Variants of a nanobody against an ERCC4 domain-containing protein

The target was an ERCC4 domain-containing protein from a Cytophagia bacterium: MENLHKTYHDKSGQLELSVFLKPDYLIVSYKDLSSILPEDYLEFNTQVGNEMFENKIGRLLLDISKMQGFGLSLRAAGVNNLDRLMIQRAPFFVLAIIKGPNLFENLATQTALKMALPLSKKFLAGEMFDSNEVGRKKALDWLLGFPVPSEFK

The starting nanobody, numbered sequentially along its chain, was: QVQLVESGGGSVQAGGSLRLSCAASGSISSIYAVGWFRQAPGKEREGVAALIPGLDVPYYADSVKGRFTVSLDNAKNTVYLQMNSLKPEDTALYYCAAVVGKSGFWGSGNAEEYWGQGTQVTVSA

Modelled complex:
């Protein structure tokens, strides 16, 4: 918590953003998304992109370990706007995902990640990790240690 | 309504292989995703492998990645789980499950999950 710079929540509290500096990274947490409208989801993602731009942060940990209700309309909104709202706002984009408990949700998340990866040269890598203590440590170590090519510095 | 019937379970020594089958019938054109779950005695049910028909991006739990392969035979409406390099910790009751309706499972509305009755896999040391 000593490196924690800022937090944001959407009005429901189900979408959370934490900004960390030294080292620089973001944590985004999704919880119960069943009542989240696409426009509110995109507004939250816009705030994530604002922080990436303002603080020059390209490393994002997405925690979906408690996620439910992330439907096709939200997934489509995310994929269709990911480049504009986040990737182009960041110096580079590296994504670590903490898996949820539901197999079919994880399948959908993996599919969305693979669809999103070719959107931009700045989207350097994405990887999924287990939600247990070992997996969370691996996720953060991988995220912070991922080498960034010189053309993105 | 969808019916799922598993088969192919049995006993095998560590290092062996088994192939599970899940035959789907009924309103199968409505199936959005299919997968395999397992439950060992005294443990919670966990997801093993899943796929979306028509997409070549199957998902695997880390504990089985590289050893298990999920696949679909559209002509037979049958989902397979090929299990190689089996370990004693793979011992469990294996269930096939399907999700019906594109807007249901991951959106608002009327998601329906259908489950088979399970097939036992036992891996001895």
């Amino acid at each position: 918590m000593e490196n924690l710079h800022k937090t944001y929540h959407d009005k429901s509290g189900q979408l959370e953003l934490s900004v960390f500096l030294k080292p620089d990274y973001l944590i985004v947490s999704y919880k119960d998304l069943s009542s989240i409208l696409p426009e509110d989801y995109l507004e939250f993602n816009t705030q994530v992109g604002n922080e990436m731009f303002e603080n020059k942060i390209g490393r994002l940990l997405l925690d979906i370990s408690k996620m439910q209700g992330f439907g096709l309309s939200l997934r489509a909104a995310g994929v269709n706007n990911l480049d504009r709202l986040m990737i182009q706002r960041a110096p580079f984009f590296v994504l670590a995902i903490i898996k949820g408990p539901n197999l079919f949700e994880n399948l959908a998340t993996q599919t969305a990640l693979k669809m999103a990866l070719p959107l931009s040269k700045k989207f350097l890598a994405g990887e999924m990790f287990d939600s247990n203590e070992v997996g969370r440590k691996k996720a953060l170590d991988w995220l912070l240690g991922f080498p960034v090519p010189s053309e993105f510095k | 309504q969808v019916q799922l019937v598993e088969s192919g379970g049995g006993s095998v020594q560590a290092g062996g292989s088994l192939r599970l089958s899940c035959a789907a019938s009924g309103s199968i054109s409505s199936i959005y995703a299919v997968g395999w779950f397992r439950q060992a005695p005294g443990k919670e049910r966990e997801g093993v492998a899943a796929l979306i028909p028509g997409l070549d991006v199957p998902y695997y739990a880390d504990s089985v990645k590289g050893r298990f392969t999920v696949s679909l035979d559209n002509a037979k409406n049958t989902v397979y789980l090929q299990m190689n390099s089996l370990k004693p910790e793979d011992t469990a009751l294996y269930y096939c499950a399907a999700v019906v309706g594109k807007s249901g499972f991951w959106g608002s509305g009327n998601a329906e999950e259908y489950w088979g009755q399970g097939t036992q896999v036992t891996v001895s040391a």

All structures and binding effects described here were computed, and none was measured.

The first candidate changed L to M at position 51 in CDR2, plus V to A at 99 and G to R at 107 in CDR3. As I read the prediction, this was a gain for binding. Position 51 still grazed target L107, the smaller A99 still rested on target F104, and position 107 traded a faint contact with target L72 for one with S34. Binder V57 newly settled against target T111 and M115, which may have helped, but no single mutation could take the credit. This candidate became the template, the design on which further mutations were made.

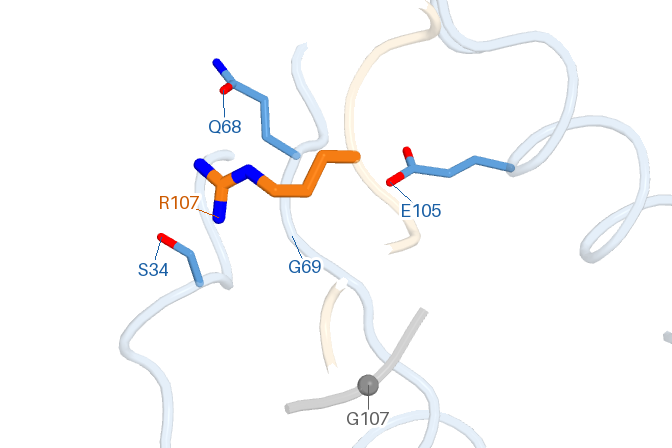
G to R at position 107 near target S34, Q68, G69 and E105, with the old residue gray, the new one orange and the target blue. Here and below, any dashes link polar atoms that lie close in one sampled model; the discussion ignores those that don't recur across predictions.

Carrying G to P at position 109 in CDR3, the modelled complex appeared about as stable as the template. The glycine had no lasting target contact, and the proline only brushed target G71. Binder R107 gained a salt bridge to target E105, without evident net benefit. The template was kept.

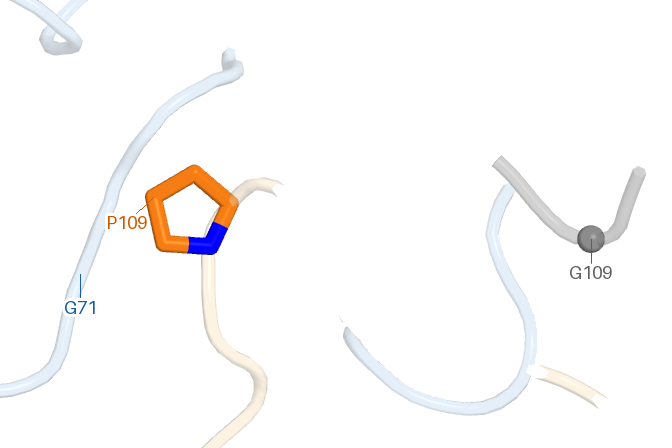
G to P at position 109, beside target G71.

For G to L at position 101 in CDR3, the call was that predicted binding fell sharply. The glycine had made no steady contact, yet with leucine the binder could not be placed reliably on the target. Lost contacts did not explain this; perhaps the loop needed glycine's small size or flexibility.

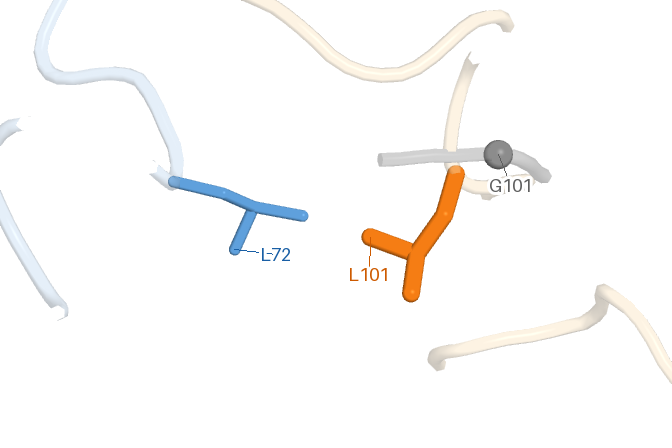
G to L at position 101, beside target L72.

The next candidate paired G to S at position 104 with E to D at 112, both in CDR3, and the computed verdict was stabilizing. The binder shifted on the target, and S104 lightly touched target F70, N80 and A108, where glycine had no steady partner. Position 112 made no lasting contact in either form. The loop may have found a better seat, though the two mutations were not separated. Both entered the template.

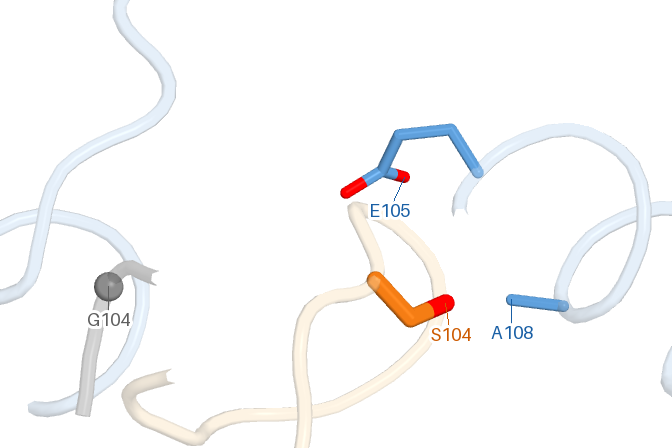
G to S at position 104, with target E105 and A108.

Changing Y to L at position 32 in CDR1 probably impaired binding severely, according to the prediction. The tyrosine had only skimmed target A108, but the leucine variant had no dependable binding geometry. So small a contact hardly explained the loss, and the ring may instead have supported the binder's own loops.

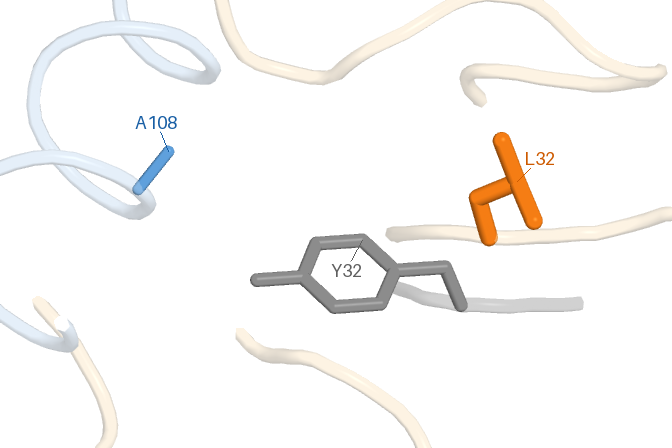
Y to L at position 32, near target A108.

With A to Y at position 50, Y to E at 59 and W to S at 106 in place, the binder was predicted to fall far short of the template. In CDR2, A50 had fitted against target L103, F104 and L107, while Y59 had hydrogen-bonded to target K99 and N106 and lain along the helix. In CDR3, W106 had pressed against target L62 and T109, hydrogen-bonding to the latter. No convincing complex emerged. Crowding at position 50 or removal of either aromatic side chain could have been responsible.

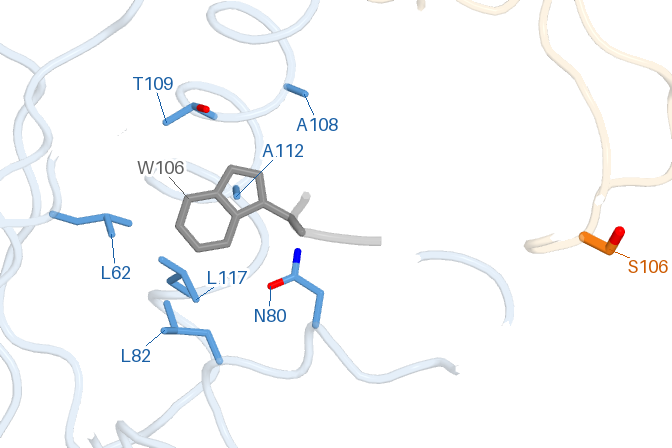
W to S at position 106, among target residues including L62, L82, T109 and A112.

To my eye, S to Y at position 103 in CDR3 was a loss for predicted binding. The serine had lightly touched target R75 and A108, whereas the tyrosine held no steady contact. The larger ring apparently found nowhere useful to sit, and the template stood.

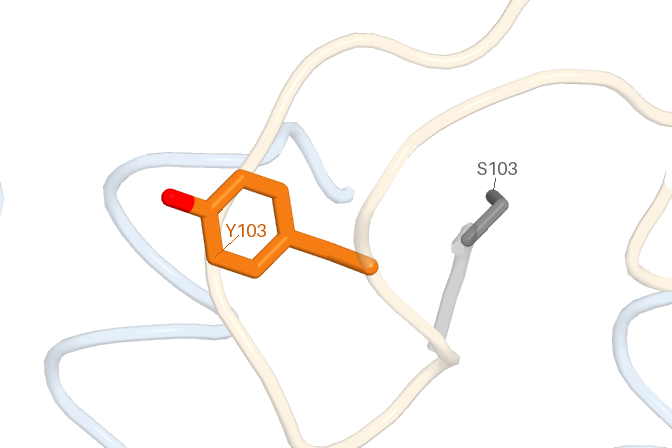
S to Y at position 103, with no target residue close enough to draw.

Carrying M to Y at position 51, V to Y at 57 and N to Q at 110, the modelled complex appeared far less stable than the template. Binder V57 had nestled against target T111, K114 and M115 and made a backbone hydrogen bond to target Q110. Binder M51 and N110 had merely grazed target L107 and R75, respectively. The candidate's placement was uncertain, possibly because two added rings crowded CDR2.

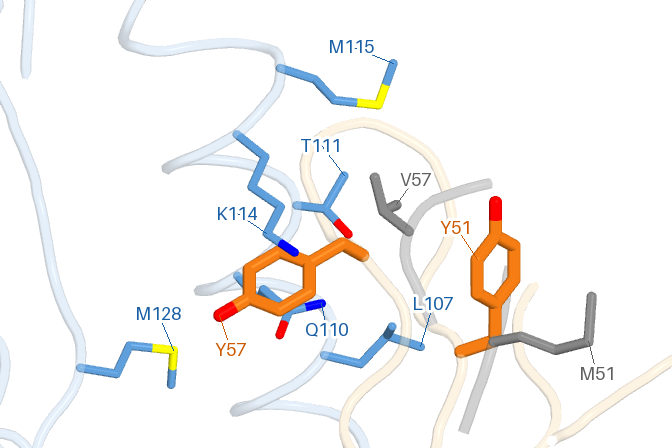
V to Y at position 57 and M to Y at 51, with target residues including L107, Q110, T111 and M115.

The call for V to D at position 34 with W to T at 106 was that predicted binding went far down. Binder V34 in CDR1 had brushed target F104, and W106 had engaged target L62 and T109. No reliable arrangement remained. Threonine probably could not replace the broad indole ring, although a charge at position 34, which usually faces the nanobody core, could also have done the damage.

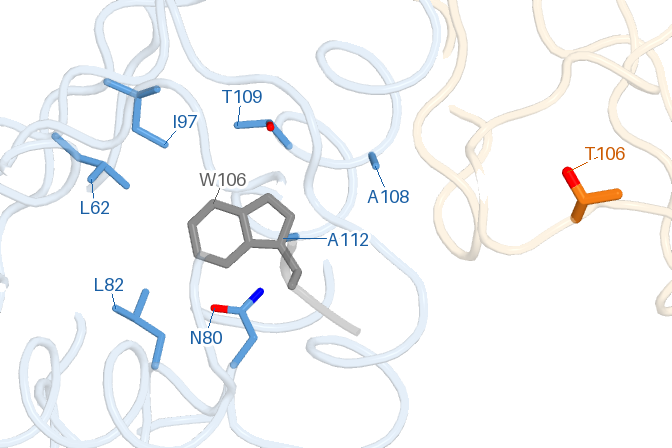
W to T at position 106, among target residues including L62, L82, I97 and T109.

For I to E at position 52 together with Y to W at 59, the computed verdict was strongly destabilizing. Binder I52 had covered target L107 and T111, and Y59 had combined packing along that helix with hydrogen bonds to target K99 and N106. The candidate found no trustworthy fit. Glutamate likely suited the largely nonpolar patch poorly, while tryptophan was bulkier than tyrosine and lacked its hydroxyl.

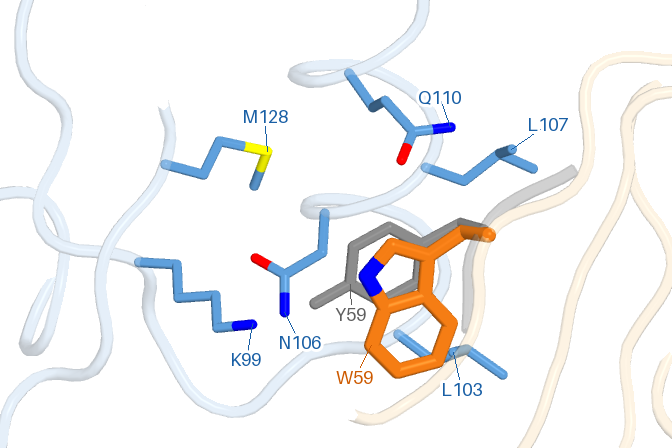
Y to W at position 59, with target K99, L103, N106, L107, Q110 and M128.

Changing I to G at position 52 and G to L at 109 probably weakened binding greatly, as modelled, and left the binder's position unresolved. Glycine removed the side chain that had met target L107 and T111. Leucine added bulk where binder G109 had just reached target R75. Either could have caused the loss.

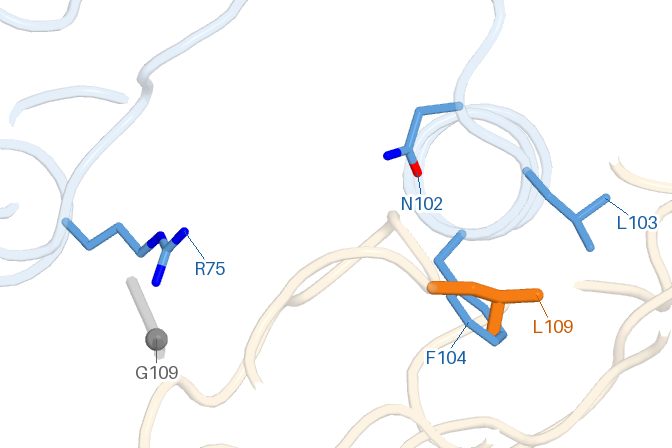
G to L at position 109, with target R75, N102, L103 and F104.

With L to Y at position 55 and P to A at 58 in place, the binder heavily underperformed the template in the prediction. Binder L55 had leaned on target M115, and the backbone of P58 had hydrogen-bonded to target Q110. No clear binding mode survived. Alanine could in principle make the same bond, so lost proline rigidity or a poorly fitting tyrosine seemed likelier explanations.

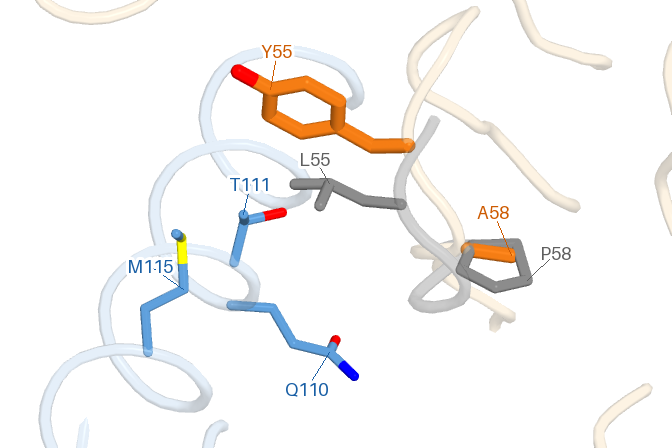
P to A at position 58 and L to Y at 55, with target Q110, T111 and M115.

As I saw it, R to G at position 107, a return to the starting residue, was a gain for predicted binding. Both residues only skimmed target R75, but binder F105 now also rested against target Y30. Glycine may have let CDR3 settle more closely, or relieved repulsion between the two arginines. This hinted that the first candidate owed its gain to its other mutations, though the binder had shifted since then. The glycine was carried into the template.

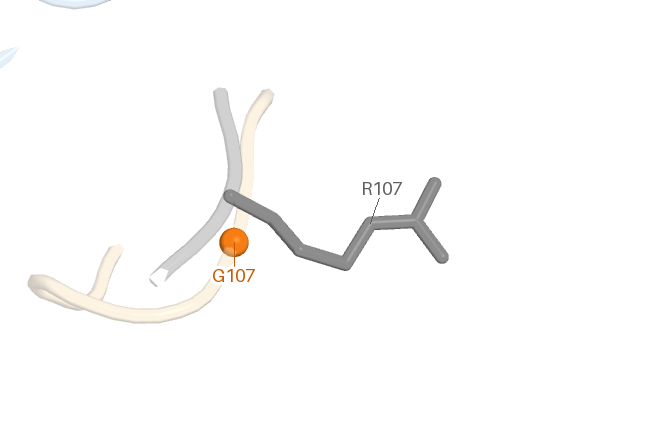
R to G at position 107, with no target residue near enough to show.

Carrying G to F at position 35, I to R at 52 and G to T at 109, the computed complex appeared much less stable than the template. Binder G35 and G109 had faintly touched target F104 and R75, respectively, and I52 had lain against target L107 and T111. The candidate could not be positioned with confidence. Added bulk or charge were plausible causes, but like the earlier replacements of I52, this one came with other mutations.

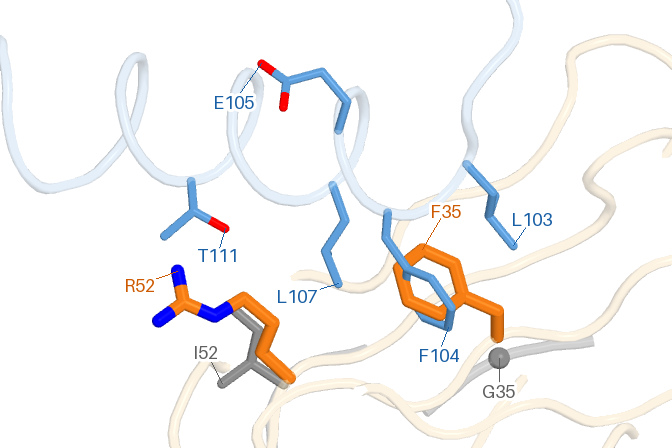
I to R at position 52 and G to F at 35, with target L103, F104, E105, L107 and T111.

For Y to I at position 32 with M to I at 51, the call was a steep drop in predicted binding. In this template Y32 had no steady target contact and M51 only grazed target L107, so contacts did not explain why no credible complex formed. Together with the earlier leucine at position 32, the result suggested a structural role for the tyrosine.

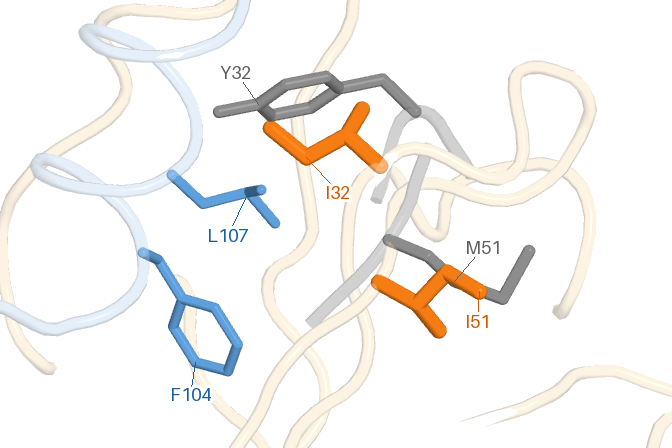
M to I at position 51 and Y to I at 32, with target F104 and L107.

Another candidate combined P to E at position 58, Y to Q at 59 and G to N at 107, and the predicted verdict was strongly destabilizing. E58 lost the backbone hydrogen bond to target Q110. Q59 hydrogen-bonded to target K99 and Q110 but gave up the tyrosine's packing against target L103 and M128, and N107 had no steady partner. Elsewhere, binder F37 lost target L103, I52 lost target T111, and V57 lost its backbone bond to target Q110. A new backbone bond from binder D56 to target K114, and new packing of V57 against target L107 and Q110, apparently did not compensate.

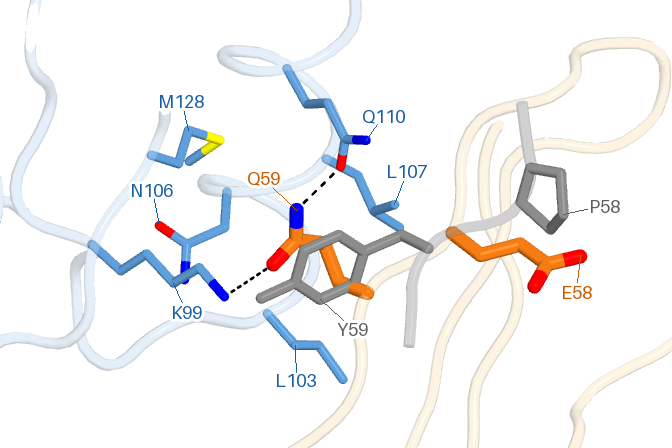
Y to Q at position 59 and P to E at 58, with target K99, L103, N106, L107, Q110 and M128.

The best design overall was the template with glycine restored at position 107. It differed from the start by L to M at 51, V to A at 99, G to S at 104 and E to D at 112. Its predicted binding ranked far above the start, and its interface was modelled with moderate confidence.

Its sequence was: QVQLVESGGGSVQAGGSLRLSCAASGSISSIYAVGWFRQAPGKEREGVAAMIPGLDVPYYADSVKGRFTVSLDNAKNTVYLQMNSLKPEDTALYYCAAAVGKSSFWGSGNADEYWGQGTQVTVSA

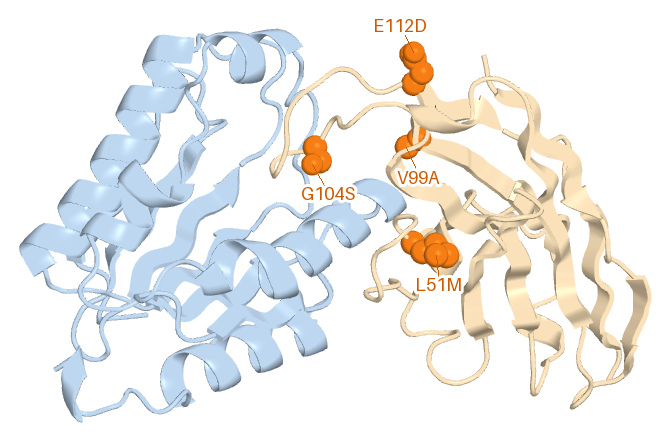
The whole final complex, with the target pale blue, the binder pale orange and the side chains that differ from the start as orange spheres.

The predictions favored a largely nonpolar binder surface along the target's helical stretch from L103 to M115. Target F104 was surrounded by small alanines at binder positions 33, 50, 97 and 99, along with F37 and E113. Aliphatic I52, L55 and V57 in CDR2 covered target L107, T111 and M115, while the backbone at 57 and 58 hydrogen-bonded to target Q110. Binder Y59 supplied both an aromatic face and a hydrogen bond to target K99. In CDR3, large aromatics extended the interface: F105 met target Y30, M67 and F70, and W106 lay among target L62, L82, I97, A108, A112 and L117, hydrogen-bonding to T109.

The predictions also favored keeping binder Y32, G101, S103 and G107, each supported by a single mutation despite little direct contact. They disfavored candidates that shrank W106, replaced I52 or Y59, or put additional rings or charges into CDR2, although those warnings rested on combined mutations whose individual costs remained unknown.